Side-chain replacements in a minibinder against a CinA family protein

The target, a CinA family protein from Erysipelotrichia (possibly a single domain of it): MMKTQKLVEILKDKKITIGSVESMTGGMFASAITDIEGASGVFKGGLITYNSEEKITLAHVDSKTIDEFGVISWEVASQMAYNGRNLLNVDYCLSVTGNAGPTIEKGSQEIGQIFIAIANKEFIWGFPLNLDGSREKIRRMTVEAMIDAMMSIVK

The starting minibinder, 74 residues long: MNKEDKKVYKVMKKILKKAVKLSENGEDAKPLFDEYGRLEFKHYKKYPKVIEKLSKEFFESKFKAFEDELKEDQ

Predicted complex (target, then binder):
Amino acid sequence: MMKTQKLVEILKDKKITIGSVESMTGGMFASAITDIEGASGVFKGGLITYNSEEKITLAHVDSKTIDEFGVISWEVASQMAYNGRNLLNVDYCLSVTGNAGPTIEKGSQEIGQIFIAIANKEFIWGFPLNLDGSREKIRRMTVEAMIDAMMSIVK
Amino acid sequence: MNKEDKKVYKVMKKILKKAVKLSENGEDAKPLFDEYGRLEFKHYKKYPKVIEKLSKEFFESKFKAFEDELKEDQ
């Protein structure tokens, strides 16, 4: 809560807008941001591309990229962030794709394999992670990592 | 890591550490995080394990604090 509130305050002070394209976190990042009073001034919205097809139809991820690299990849996360930024017309877009478990999805290598990406006008940063724990712990740690990464880039 | 990986790691780690220190001090870290992003894009296909190691290290202390918060909620 305190860390998230600090992020929202920094974004408000710098007049930076953000959006998100979430997969395995199911909207938990957007929920964490919108818990903070005044978040409507900085968070414009997000997409939940929970399944592979929605990454294509909603976030405009290239189906050939999914075929070549899998849905849990730096390449897919990068397209989600890049395209989400343009679709939502925000300064930064955060994306996440990964396997929270308990089952291994087709094309996934490991439970806890996560790719976070953050795109702005000029750059895309990637934050690959390998997390351990229950499905709930992995999802919560992933949201925490997204907040930490965003704060470091804009602070 | 092999010898080539260590060379790439050292260059990128130096930039990342400095960027994090500036950010923690409230100073302008943007040029260094931008340079880190450029190097990440340049190297991720050939040196994915280097990028994974850097990312893990970037989050290491942050996750420690978060895990402590989870224990307090129990």

The site centered on a target strand, I124 to L131, and the neighboring helix, K137 to I153. The binder's second helix hydrogen-bonded to the strand at W125 and G126 and reached across to target W74 and E75. Its third helix laid F58, F59, F63 and F66 along the target's strand and helix.

All structures and binding effects described here were predicted by computer, and none was measured in a laboratory. Each candidate carried one replacement in the template, meaning the best design up to that point, and was compared with it.

1. I51M, in the binder's third helix, was favored by the calculation. Isoleucine had rested against target P128, whereas methionine only grazed P128 and W74. Elsewhere, binder K30 lost its salt bridge to target E122. These contacts offered no clear reason for the gain. The candidate became the template.

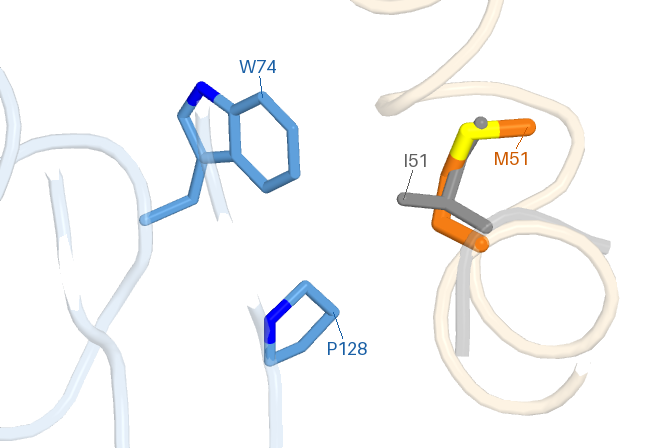
I51M beside target W74 and P128, with the old side chain in gray, the new one in orange and target residues in blue. Throughout, dashed lines are the polar contacts of just the one model drawn; the text goes by what most predictions agree on, which may be fewer bonds.

2. The calculation was about neutral on F33M, in the second helix. Like phenylalanine, methionine lay against target S152, and the backbone hydrogen bond to target W125 remained. A flexible nonpolar chain could apparently stand in for the ring here. With nothing gained, the template kept F33.

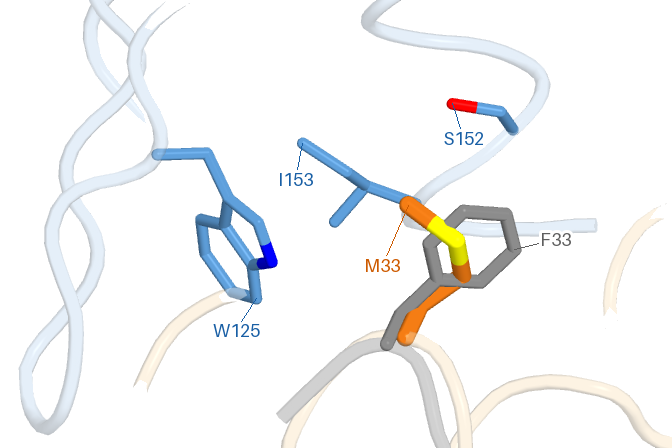
F33M with target W125, S152 and I153.

3. E52G, in the third helix, was strongly disfavored. Glutamate had leaned on target P128 and hydrogen-bonded to N130, but the glycine candidate could not be placed reliably on the target. Glycine has no side chain to make those contacts and also tends to loosen a helix, so either effect may have contributed.

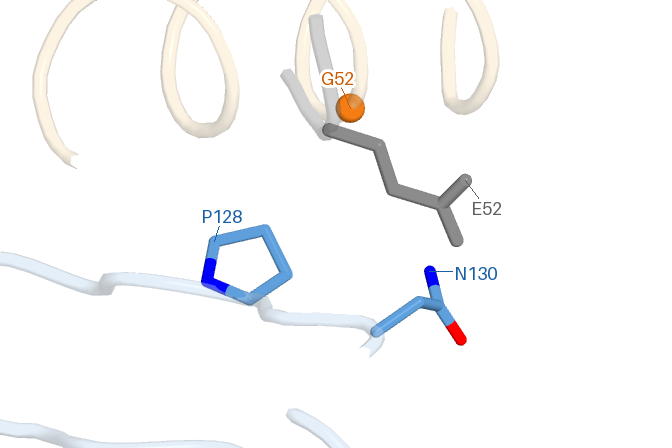
E52G laid onto the template's pose, near target P128 and N130.

4. K45Y, in the second helix, was disfavored by the calculation. Lysine had only brushed target E75, while tyrosine settled against both E75 and F69. The added contact did not explain the result, though giving up a positive charge near the acidic E75 may have cost more than the ring supplied.

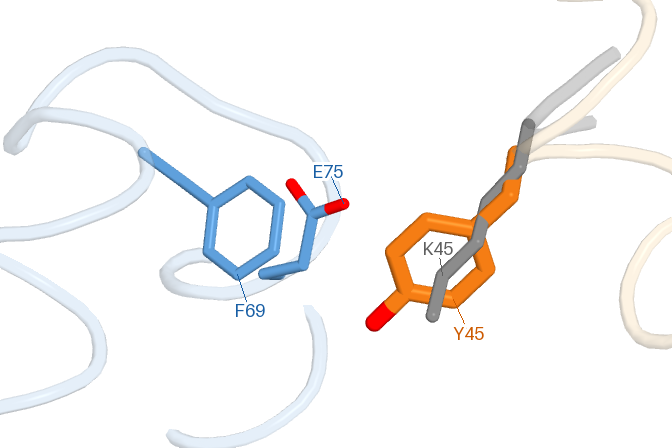
K45Y next to target F69 and E75.

5. The calculation strongly disfavored F66H, in the third helix. Phenylalanine had nestled against R140, M141 and E144 of the target helix, and with histidine no dependable binding arrangement emerged. Arginine and glutamate have nonpolar stems beneath their charged tips. Together with methionine, these probably formed a surface poorly suited to a smaller, more polar ring.

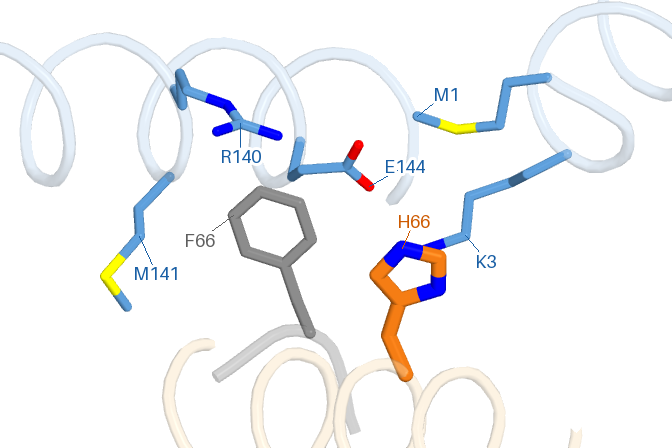
F66H superimposed on the template's pose, with target residues including R140, M141 and E144.

6. F63R, also in the third helix, was heavily disfavored. The original ring had covered target L129, L131, M141 and A145, a nonpolar patch where strand met helix. The arginine candidate's position on the target was uncertain. Burying a charge strips away its surrounding water, and this patch likely offered nothing in compensation.

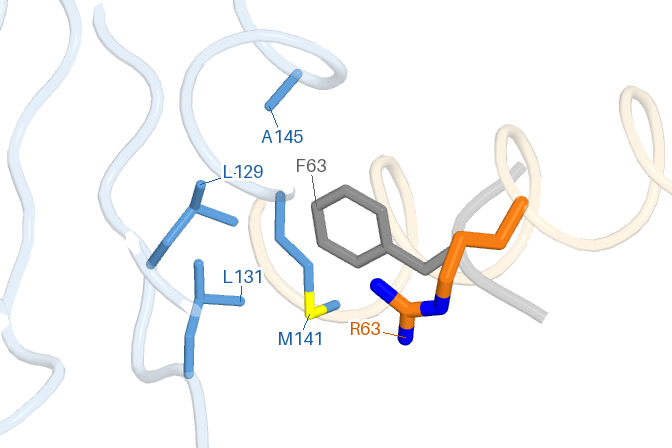
F63R laid onto the template's pose among target L129, L131, M141 and A145.

7. In the second helix, K45L was strongly disfavored by the calculation. Leucine made the same glancing contact with target E75 as lysine, so the contacts left the drop unexplained. Since tyrosine had also lost ground, this peripheral position may have been better served by a charged, water-friendly side chain.

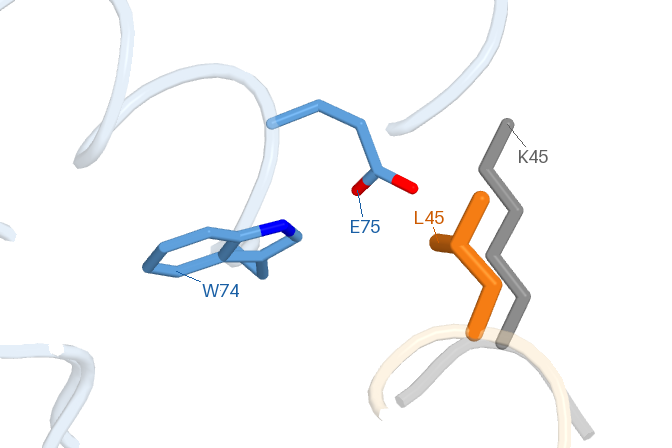
K45L near target W74 and E75.

8. The candidate carrying F58W, in the third helix, was strongly disfavored. Tryptophan still met target F127 and S152, but binder S55 no longer pressed against target F127, and binder E67 lost its packing with target M141. The larger ring may have nudged the helix out of its close fit, with effects reaching several turns away.

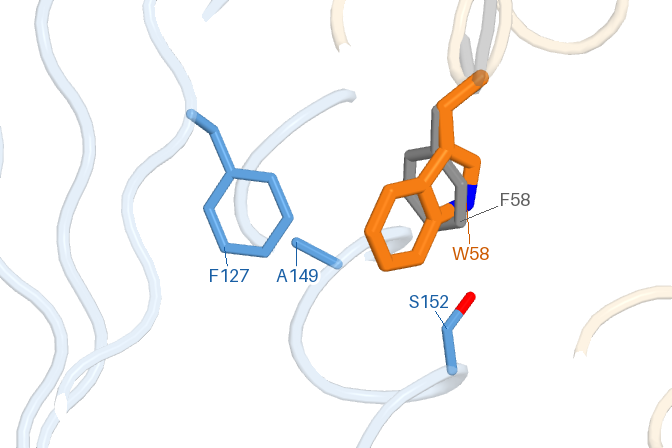
F58W with target F127, A149 and S152.

9. F59Y, at the next position, was disfavored by a wide margin. Phenylalanine had fitted among target F127, L129, A145, D148 and A149, whereas tyrosine yielded no trustworthy model of the complex. The two differ only by a hydroxyl group, which suggests that this largely nonpolar pocket lacked either room or a well-placed hydrogen-bond partner for it.

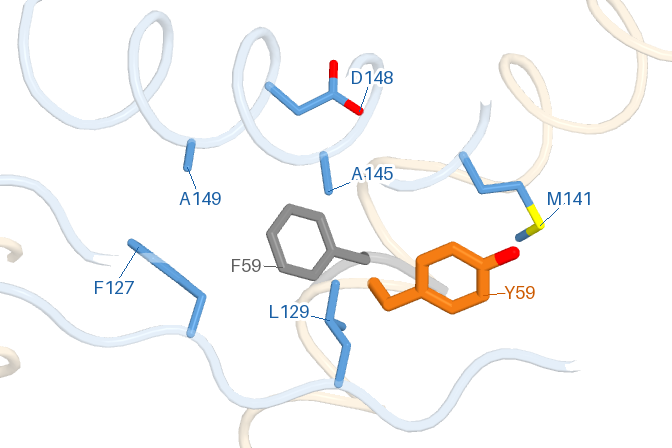
F59Y overlaid on the template's pose, with target residues including F127, L129, A145, D148 and A149.

10. The calculation strongly disfavored F66E. With glutamate replacing the ring that had covered target R140, M141 and E144, the binder had no convincing placement. A salt bridge to R140 might seem plausible, but target E144 and D148 were also nearby. Lost nonpolar surface and repulsion between acids could both have mattered.

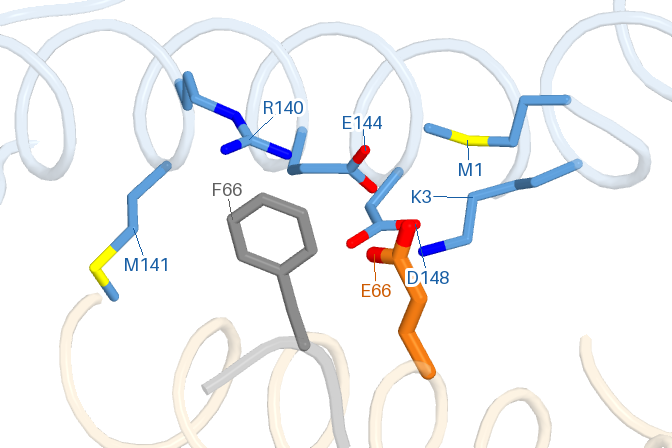
F66E laid onto the template's pose, with target residues including R140, M141, E144 and D148.

11. At the same position, F66Y was disfavored. Tyrosine preserved the contacts with target R140, M141 and E144, and the penalty was smaller than for histidine or glutamate. Although the contacts showed no cause, all three results fitted a preference for a nonpolar ring, with even an added hydroxyl carrying a cost.

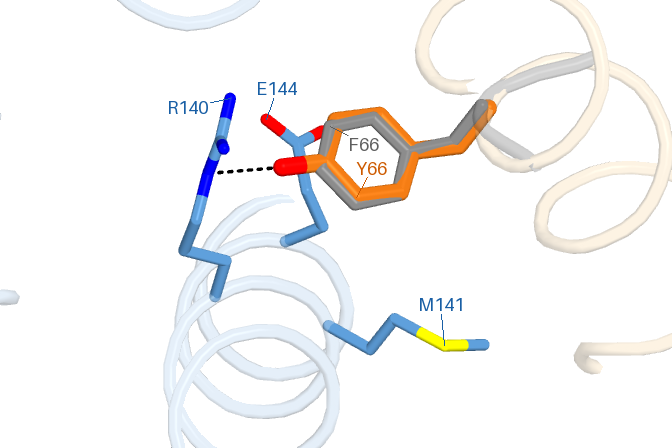
F66Y against target R140, M141 and E144.

12. K30L, in the second helix, was favored by the calculation. In this template lysine had no lasting contact with the target, while leucine reached target W125. Binder F33 also gained contact with W125, and S23 in the first helix now touched target S152 and hydrogen-bonded to its backbone. Binder R38 lost its contact with target F123. A nonpolar neighbor for the tryptophan probably helped seat this end of the binder, and L30 joined M51 in the template.

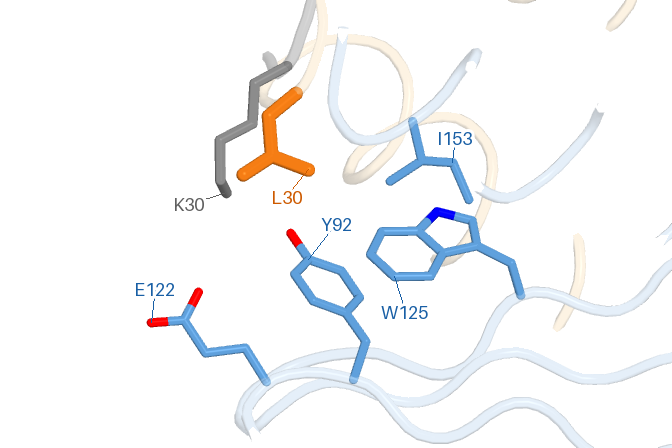
K30L with target Y92, E122, W125 and I153.

13. Further along the second helix, Y44K was disfavored. Tyrosine had lain against target W74 and E75 and hydrogen-bonded to E75. Lysine kept the W74 contact and formed a salt bridge with E75, but the charge pair apparently did not make up for a broad ring that combined packing with hydrogen bonding.

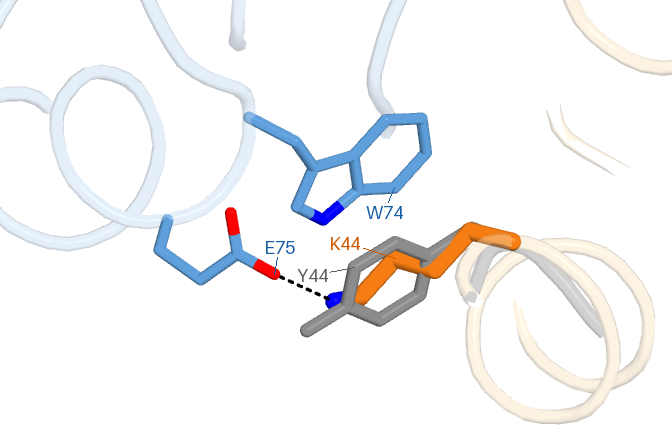
Y44K beside target W74 and E75.

14. G37W, in the middle of the second helix, was heavily disfavored by the calculation. Glycine had made only faint contact with target I124 and W125, and the tryptophan candidate could not be positioned with any certainty. The helix passed close to the target strand here, probably too close to admit such a bulky side chain.

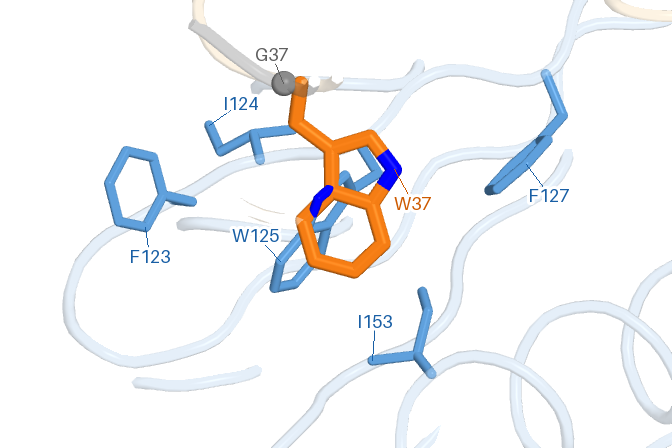
G37W superimposed on the template's pose, near target F123, I124, W125, F127 and I153.

15. The calculation favored G37A. Where glycine had skimmed the strand, alanine sat against target F123 and W125. Its methyl group likely filled a gap too small for tryptophan, and alanine also supports a helix better than glycine does. A37 was carried into the template.

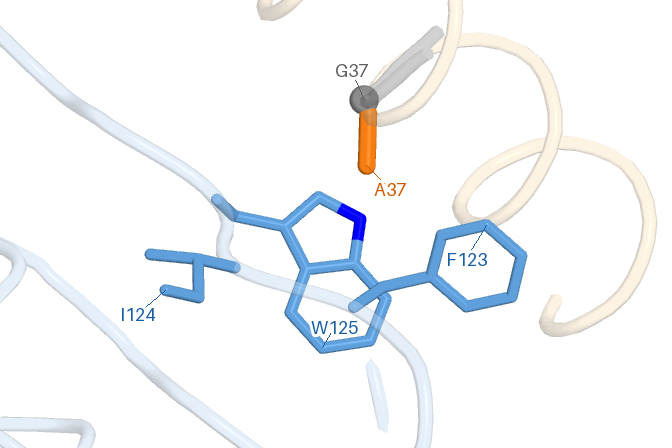
G37A with target F123, I124 and W125.

16. Y44R was strongly disfavored. Arginine stayed against target W74 but lost tyrosine's packing and hydrogen bond with E75. Binder F41 gained contact with W74, yet binder E40 lost its hydrogen bond and packing with target G126, and binder S55 lost contact with target F127. As with lysine, a flexible positive chain seemed a poor substitute for the ring, and here the disturbance spread to the strand.

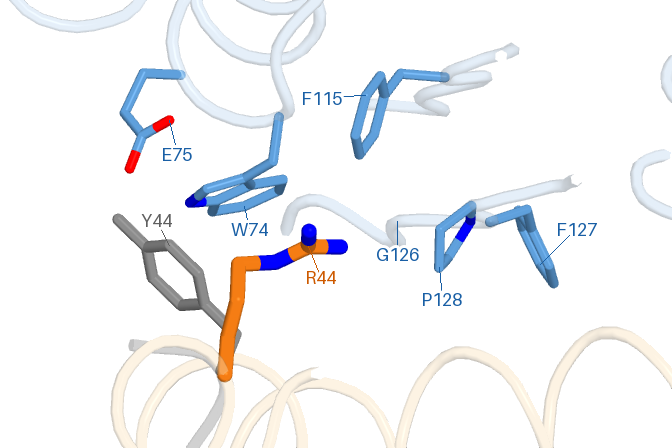
Y44R with target residues including W74, E75, G126 and F127.

The best design overall was candidate 15, which combined I51M, K30L and G37A. The calculation strongly favored it over the starting binder, and its interface was predicted with confidence.

Its sequence: MNKEDKKVYKVMKKILKKAVKLSENGEDALPLFDEYARLEFKHYKKYPKVMEKLSKEFFESKFKAFEDELKEDQ

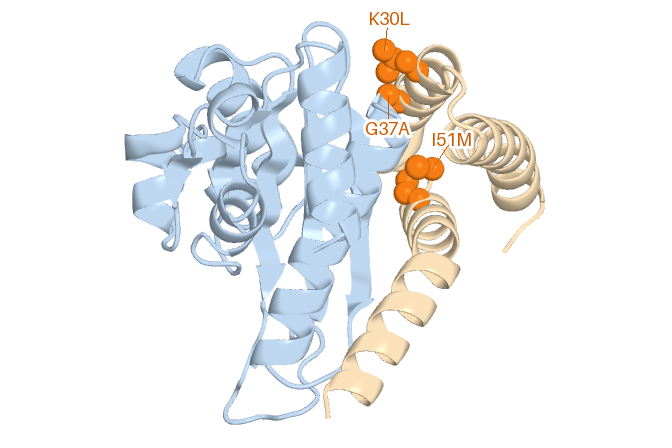
The final complex, with the target in pale blue, the binder in pale orange and the side chains that differ from the start as orange spheres.

For this target, the predictions favored a row of phenylalanines on the binder's third helix. F58 and F59 lay by target F127 and A149, F63 covered the patch around target L129 and M141, and F66 sat between target R140 and E144. Every larger, more polar or charged replacement tried in that row was disfavored.

Along the target strand, the predictions favored nonpolar side chains matched to the available space: leucine at binder position 30, alanine at 37, and phenylalanine at 33, where methionine did about as well when tried. All of these final residues met target W125. Binder S23, E40 and S55 added hydrogen bonds to the target backbone, though those positions were never varied. Toward target W74, E75 and P128, the preferred binder residues were tyrosine at 44, lysine at 45, methionine at 51 and glutamate at 52. The predictions argued against great bulk at 37, a positive chain at 44, leucine or tyrosine at 45, and glycine at 52.